# Nanobody design against a DUF3710 domain protein

An arginine on one strand of the target reaches both CDR1 and the framework of the starting nanobody. Beside it lies a sheet face flanked by a helix. The target is a DUF3710 domain-containing protein from a Pseudonocardiales bacterium. Nothing here is measured: every structure and every effect on binding is a computed prediction.

Target sequence: MFGRRRRQRHELVDGAFLDEEPAGGDEIRGEDAALVEGPYDAADAPVDDRPRLDLGSLRLLVPEGAQLQVEVDRGGPVRAVHLVVPQGQITVTAYAAPRSGGLWAAVARELAGQLRSDGARIGLHAGEWGREISAVTPDAVLRFLGVDGPRWMLRGVAAGSQAQADALAEALRDVVRATVVVRGPDPLPVRSALPLQLPEPLAEQLEQAAPQAKQGARAQPVARITQRGRRPGTARP

Starting nanobody: DVQLQASGGGSVQAGGSLRLSCVASQNIADFFLVGWYRQVPGSQRERVALILLQFTFYAGSVEGRFTISRDNAKNSIYLQMNNLKPEDSAVYYCRAQDLISYWGQGTQVTVSS

Folding the sequences together gives this model.
């Protein structure tokens, strides 16, 4: 049975430290990766030829061999985004965060406690942007990571088979590393998700292709926008 | 600020079925975890069923009898409970989580022999 009120305290005291990857020493934590690669704030977005899907607050690159699936109401905001990769499923979400940083560390502690209370075996790992969490359940392995940016925090979640846990974690890092976060100027409460929007041309295609979505059910058929990942520099013009 | 409203509980004889519903006050389609828990007075709350991204998990005592589902367009989480047993009697709570967990107020399920 799970006691939510104690999860944060228990994760600090009871956190089994499972270091699947060596901590690369304090001097190589995250800072060097942030200087070279993403995730990026929109103000520092790279000028490259990578075909990111613009979802308003996020610009996502679909990895080679993956599918991006977007759940959206007709004419409305995006409800959910999933990346289906051979190793499992990945979701990234950006949240409003304080300018002072530190949101991921707090969220990670809370999350580890909750997952342990749910019966998962938890591992804590040093990652290039901060702590990563692995959780093992009988049927799946989960990986969580987060990146603090200016007024935002990007969180990645991945799930897949235990046999593919390392590949899944690397796939998650690759997705996060390529992501651009567009915080925007609007005030939002800390920890609230940044809104997502479907690009207008795609929204129009969806309205024409799915009239049943509007009429058929209250469970509104979500558009599935499938985009296969492309290898960088090998695009077929 | 997300509120979850659970409903659908009631009294039923053993072998019967119930369907629990949980409606969120706002979009939860992008929450990585939704689930149902139950609690008997004097005991700790226990996991019944979870959806973690694309994966579902069930407590062993309910596997094969209960089915969790979600309808993201309706901001709803469901638990179909079939072949109910007296030991399934409890208050059932729905849960949804992105950065923090949100919990419903609970709905009572009573299964009589």
């Amino acid at each position: 049975m799970f006691g939510r009120r104690r999860r944060q305290r228990h994760e600090l005291v009871d956190g089994a430290f499972l270091d699947e990857e060596p901590a690369g020493g304090d001097e190589i934590r995250g800072e060097d990766a942030a200087l070279v690669e993403g995730p990026y704030d929109a103000a520092d977005a790279p000028v490259d030829d990578r075909p990111r899907l613009d979802l308003g607050s996020l610009r996502l690159l679909v990895p080679e061999g993956a599918q991006l699936q977007v759940e959206v109401d007709r004419g409305g905001p995006v409800r959910a985004v999933h990346l289906v990769v051979p190793q499992g499923q990945i979701t990234v979400t950006a949240y409003a965060a304080p300018r002072s940083g530190g949101l991921w560390a707090a969220v990670a502690r809370e999350l580890a406690g909750q997952l342990r209370s749910d019966g998962a075996r938890i591992g804590l790992h040093a990652g290039e942007w901060g702590r990563e969490i692995s959780a093992v359940t009988p049927d799946a392995v989960l990986r969580f990571l987060g990146v603090d940016g200016p007024r935002w925090m990007l969180r990645g979640v991945a799930a897949g088979s235990q046999a593919q846990a390392d590949a899944l974690a690397e796939a998650l890092r690759d997705v996060v590393r390529a992501t651009v976060v567009v915080r925007g100027p609007d005030p939002l409460p800390v920890r609230s998700a940044l809104p997502l929007q479907l690009p207008e041309p795609l929204a129009e295609q969806l309205e024409q292709a799915a009239p049943q979505a509007k009429q058929g059910a209250r469970a509104q058929p979500v558009a599935r926008i499938t985009q296969r990942g492309r290898r960088p520099g090998t695009a077929r013009p | 600020d997300v509120q979850l409203q659970a409903s659908g509980g009631g009294s039923v004889q053993a072998g019967g079925s119930l369907r629990l519903s949980c409606v969120a006050s706002q979009n939860i389609a992008d929450f990585f975890l939704v689930g149902w828990y139950r609690q008997v007075p004097g005991s700790q709350r226990e996991r019944v069923a979870l959806i973690l991204l694309q994966f579902t998990f069930y407590a062993g005592s309910v596997e094969g009898r209960f089915t969790i589902s979600r309808d993201n367009a309706k901001n709803s989480i469901y638990l179909q409970m079939n072949n109910l047993k007296p030991e399934d009697s409890a208050v059932y709570y729905c849960r949804a989580q992105d950065l923090i967990s949100y919990w419903g107020q609970g709905t009572q399920v009573t299964v009589s022999s």

Numbering is sequential along each chain and follows no antibody scheme. Each trial makes one change to the parent sequence, the best design so far, and is compared with it.

## The sheet face and its neighbouring helix

Trial 1, Leu53Tyr, replaces a CDR2 leucine resting on target Gln89, Val157, Ala158 and Ala159. The variant shows much poorer predicted binding. Tyrosine reaches target His82 and hydrogen-bonds to Thr91, but it leaves Ala158 and the pose shifts. The ring is probably too bulky for this spot.

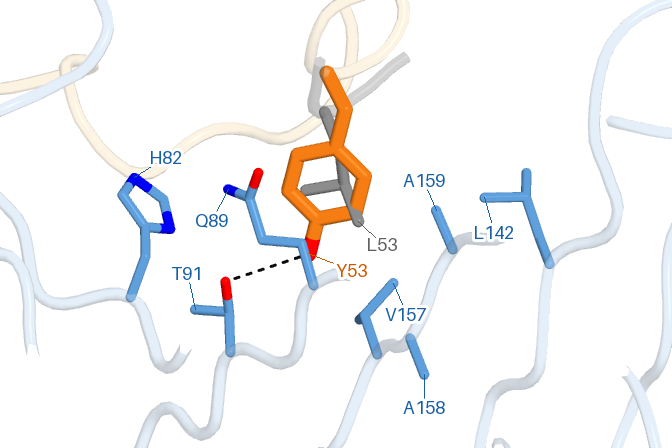
Leu53Tyr near target His82, Gln89, Thr91 and Val157, with the old side chain gray, the new one orange and target residues blue. The close-ups each come from a single predicted structure, whose polar contacts are dashed; the text goes by what most predictions agree on, which may be fewer bonds.

Trial 2, Gln97Phe, replaces a CDR3 glutamine hydrogen-bonded to target Gln114. The model rates it an improvement on the parent sequence. In a shifted pose, the ring lies against Leu111, Gln114 and Leu115 of the target helix. Covering these leucines seems worth more than the hydrogen bond, and Phe97 is carried forward.

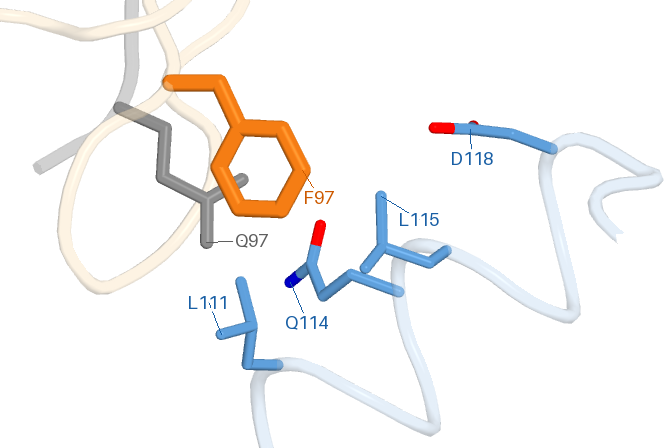
Gln97Phe beside target Leu111, Gln114 and Leu115.

Trial 3, Phe32Val, removes a CDR1 ring that touches target Leu111, Phe144 and Val157. The change seems to hurt predicted binding. Valine retains only Phe144, and the pose shifts. It is probably too short to fill the hydrophobic space between helix and sheet.

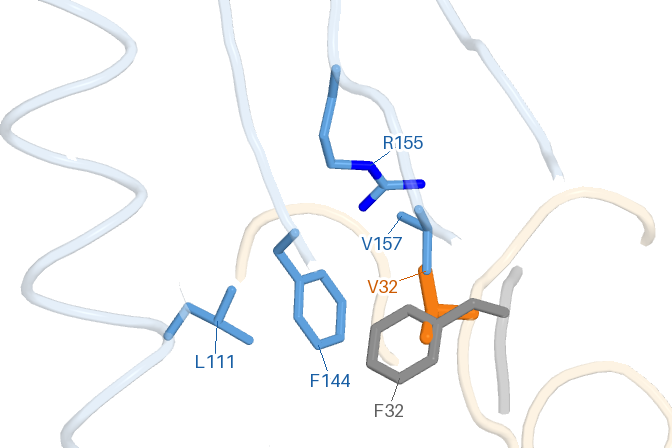
Phe32Val with target Leu111, Phe144 and Val157.

Trial 4, Leu52Gln, alters a CDR2 leucine that sits against target Leu142. For predicted binding, it is very harmful. The binder shifts, and glutamine merely grazes target Thr137. A polar amide is likely a poor substitute in a contact between leucines.

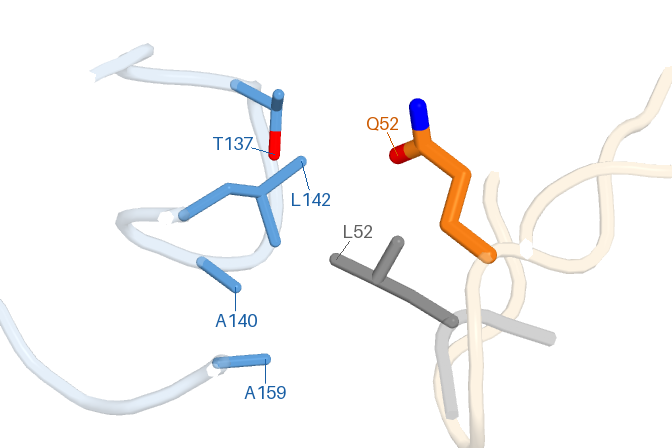
Leu52Gln near target Thr137 and Leu142.

## Around target Gln89 and Leu111

Trial 5, Gln54Leu, replaces a CDR2 glutamine that touches target Gln89 and hydrogen-bonds to it through the backbone. The variant shows better predicted binding. Leucine keeps both interactions and adds target Gln69 and His82, while binder Phe55 gains a backbone hydrogen bond to Gln89. The loop appears to seat more snugly, and Leu54 joins the parent sequence.

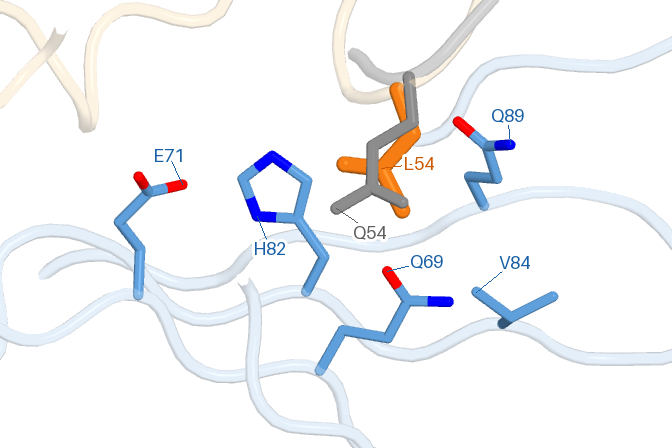
Gln54Leu among target Gln69, His82 and Gln89.

Trial 6, Phe97Asn, takes away the ring lying on target Leu111, Gln114 and Leu115. The prediction is a regression from the parent sequence. Asparagine hydrogen-bonds to Gln114 but reaches neither leucine, which again suggests that hydrophobic cover matters more here.

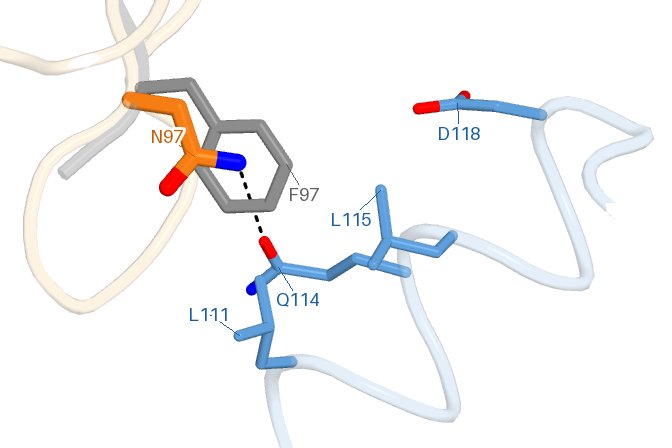
Phe97Asn beside target Leu111, Gln114 and Leu115.

Trial 7, Phe32Trp, enlarges the ring that meets target Leu111, Phe144 and Val157. In the model, the change seems to help binding. Tryptophan keeps Phe144 and Val157 and trades Leu111 for Leu142. Together with the valine result, this suggests that the hydrophobic patch rewards a broad side chain. Trp32 is carried forward.

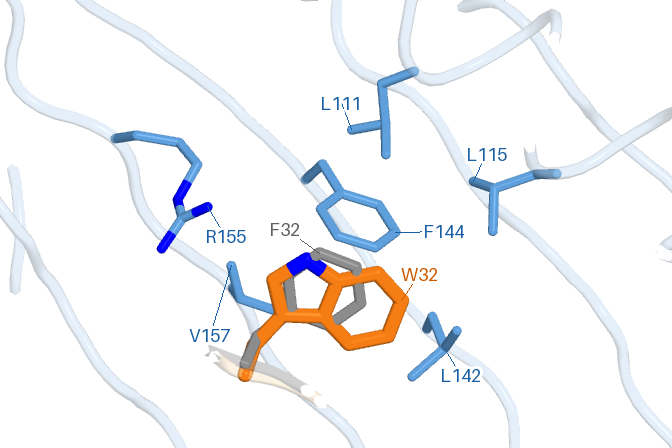
Phe32Trp with target Leu111, Leu142, Phe144 and Val157.

## Target Ala159 and Arg79

Trial 8, Phe55Met, replaces a CDR2 ring that touches target Gln89 and Ala159, at a position whose backbone hydrogen-bonds to Gln89. For predicted binding, it is inconsequential, and the parent sequence stays. Methionine touches the same residues without the hydrogen bond, so neither ring nor bond appears essential.

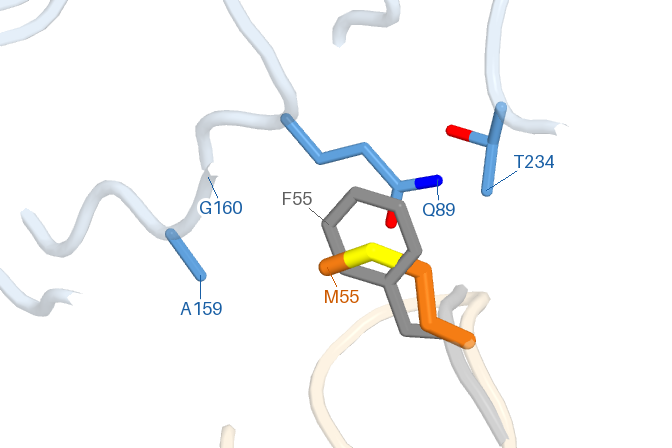
Phe55Met near target Gln89 and Ala159.

Trial 9, Asn27Gln, lengthens a CDR1 residue that by now only brushes target Arg79. The variant shows essentially unchanged predicted binding and is not kept. Glutamine lies along Arg79 and hydrogen-bonds to its side chain and backbone. Binder Asn72 loses its own backbone bond to that arginine, however, which may cancel the gain.

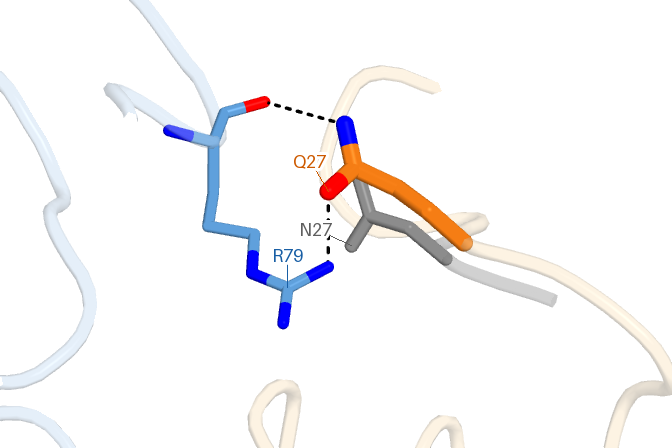
Asn27Gln next to target Arg79.

Trial 10, Phe55Ser, puts a small polar residue in place of the ring on target Gln89 and Ala159. The model finds no real change from the parent sequence, which is retained. Serine hydrogen-bonds to Gln89 and gives up Ala159, suggesting that bulk here contributes little.

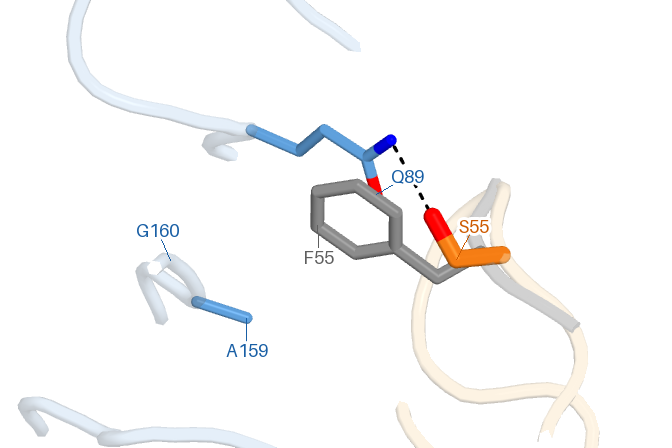
Phe55Ser near target Gln89 and Ala159.

## Target Asp118 and the strands under CDR2

Trial 11, Arg95Tyr, replaces the CDR3 arginine that forms a salt bridge with target Asp118. The change seems to hurt predicted binding badly. Tyrosine leans on target Gln114 instead, the pose shifts, and the salt bridge from binder Arg47 to target Asp139 also disappears. The charge pair with Asp118 probably helps hold the nanobody in position.

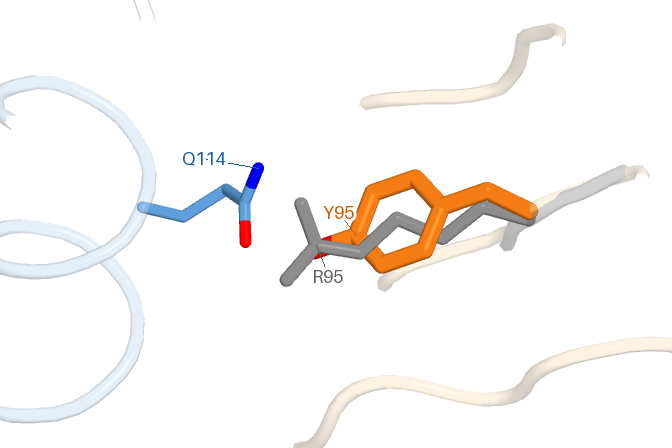
Arg95Tyr beside target Gln114, with the old binder laid onto the new pose.

Trial 12, Leu53Ile, alters the leucine now nestled among target His82, Gln89, Ile90, Thr91, Ala158 and Ala159. For predicted binding, it is very harmful. Isoleucine picks up Val157 but loses Ile90, Thr91 and Ala159. The isomers match in size, so branching closer to the backbone is the likely problem.

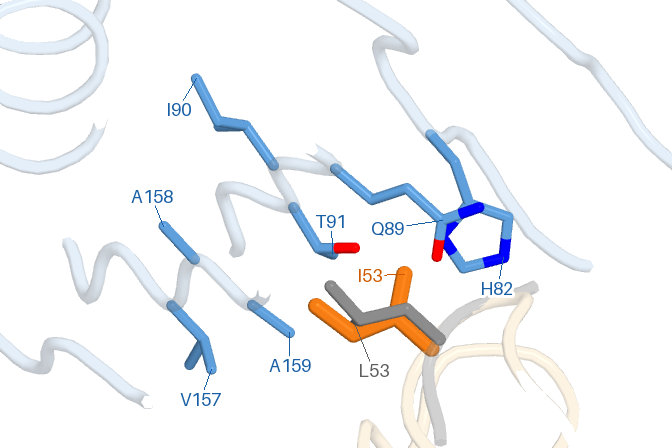
Leu53Ile among target His82, Gln89, Ile90, Thr91 and Val157 to Ala159.

Trial 13, Leu53Ala, shortens the same leucine, which spans the target strands from His82 to Ala159. The variant shows far poorer predicted binding. Alanine touches only Gln89, and binder Leu52 comes away from target Leu142. With larger, smaller and differently branched residues all faring badly, the site appears to need leucine's particular shape.

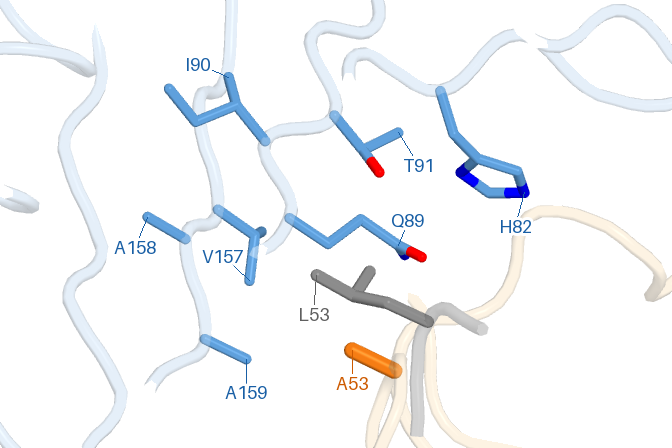
Leu53Ala among target His82, Gln89, Thr91, Ala158 and Ala159.

## Target Gln114 and the flanking strands

Trial 14, Ile100Val, trims a CDR3 residue in only faint contact with target Glu110, Gln114 and Arg191. The prediction is no appreciable change from the parent sequence, so isoleucine stays. Valine skims the same residues, and the missing methyl group presumably had little to do.

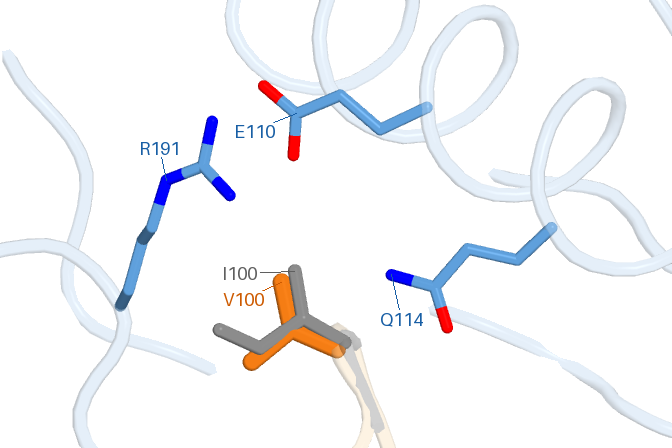
Ile100Val near target Glu110, Gln114 and Arg191.

Trial 15, Phe97Gln, restores the starting residue in place of the ring, which now rests on target Leu111 and Gln114. The change seems to hurt computed binding. Glutamine hardly reaches either, and binder Ser101 loses its backbone hydrogen bond to Gln114. Like asparagine, it probably covers the helix too poorly.

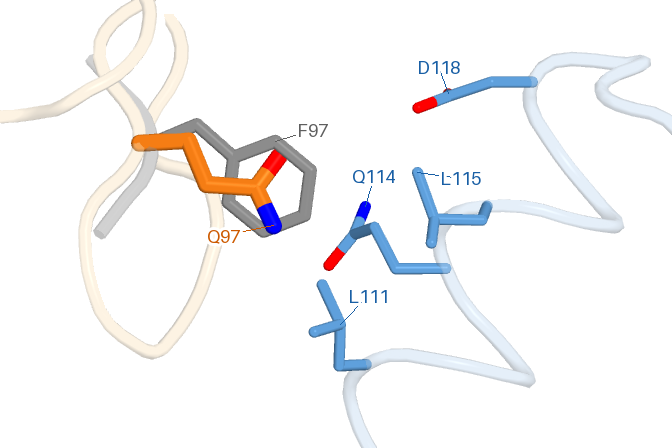
Phe97Gln beside target Leu111, Gln114 and Leu115.

Trial 16, Ala29Pro, replaces a CDR1 alanine lying against target Arg79. For predicted binding, it is very harmful. The nanobody adopts a different pose, with proline just skimming target Glu71 and Arg79. Proline's constrained backbone may distort the loop, though the contacts alone do not establish the cause.

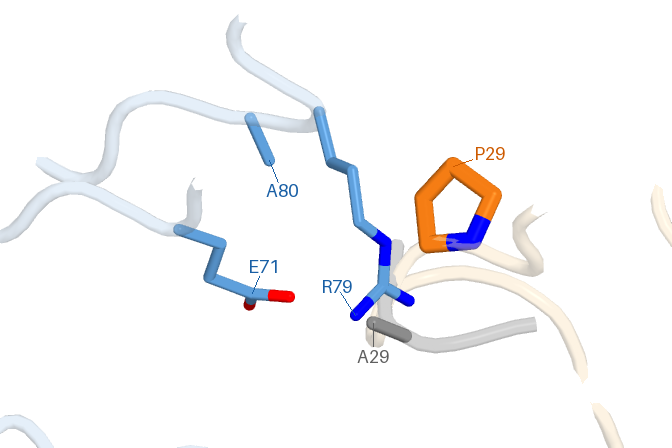
Ala29Pro near target Glu71 and Arg79.

Trial 17, Phe55Gln, exchanges the ring on target Gln89 and Ala159 for an amide. The variant shows about the same predicted binding and is not adopted. Glutamine touches only Gln89. As with methionine and serine, the side chain here seems to matter little.

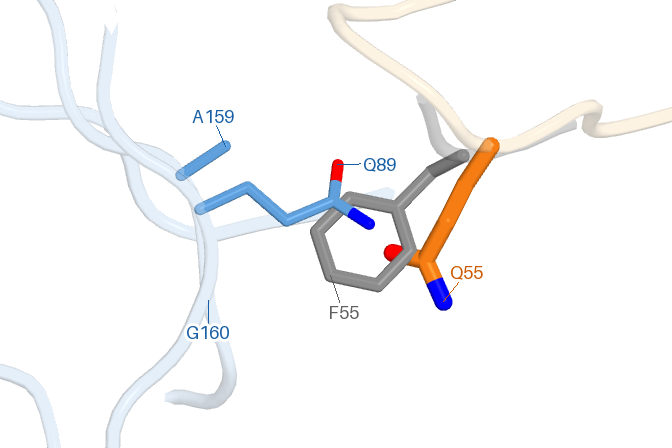
Phe55Gln near target Gln89 and Ala159.

## The whole interface

The best design overall carries Phe32Trp, Gln54Leu and Gln97Phe. It is predicted to bind far better than the starting nanobody, and its interface is modelled with confidence.

Final nanobody: DVQLQASGGGSVQAGGSLRLSCVASQNIADFWLVGWYRQVPGSQRERVALILLLFTFYAGSVEGRFTISRDNAKNSIYLQMNNLKPEDSAVYYCRAFDLISYWGQGTQVTVSS

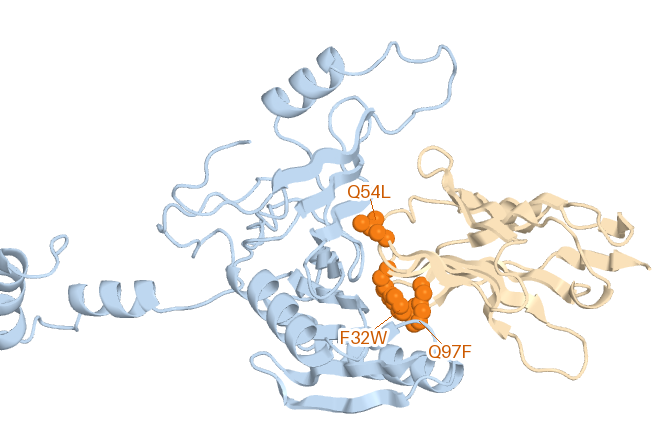
The final complex, with the target pale blue, the binder pale orange and the side chains that differ from the start as orange spheres.

The predictions favor a well-fitted hydrophobic core. Binder position 32 does best with a large aromatic, tryptophan, over target Leu142, Phe144 and Val157, and position 97 with phenylalanine against the helix at Leu111. In CDR2, leucine is favored at 52 against target Leu142, at 53 across the strands around Thr91 and Ala159, and at 54 by His82 and Gln89. The model also favors keeping binder Arg95 paired with target Asp118. Binder Asp98 and Leu99 meet target Arg155 and Met153 respectively, but their importance is untested.

Binder positions 27, 55 and 100 tolerate the substitutions tried, and extra side-chain hydrogen bonds alone bring no predicted gain. The predictions argue against proline at 29, a small residue at 32, amides at 52 or 97, losing the charge at 95, and any change to the size or branching of Leu53.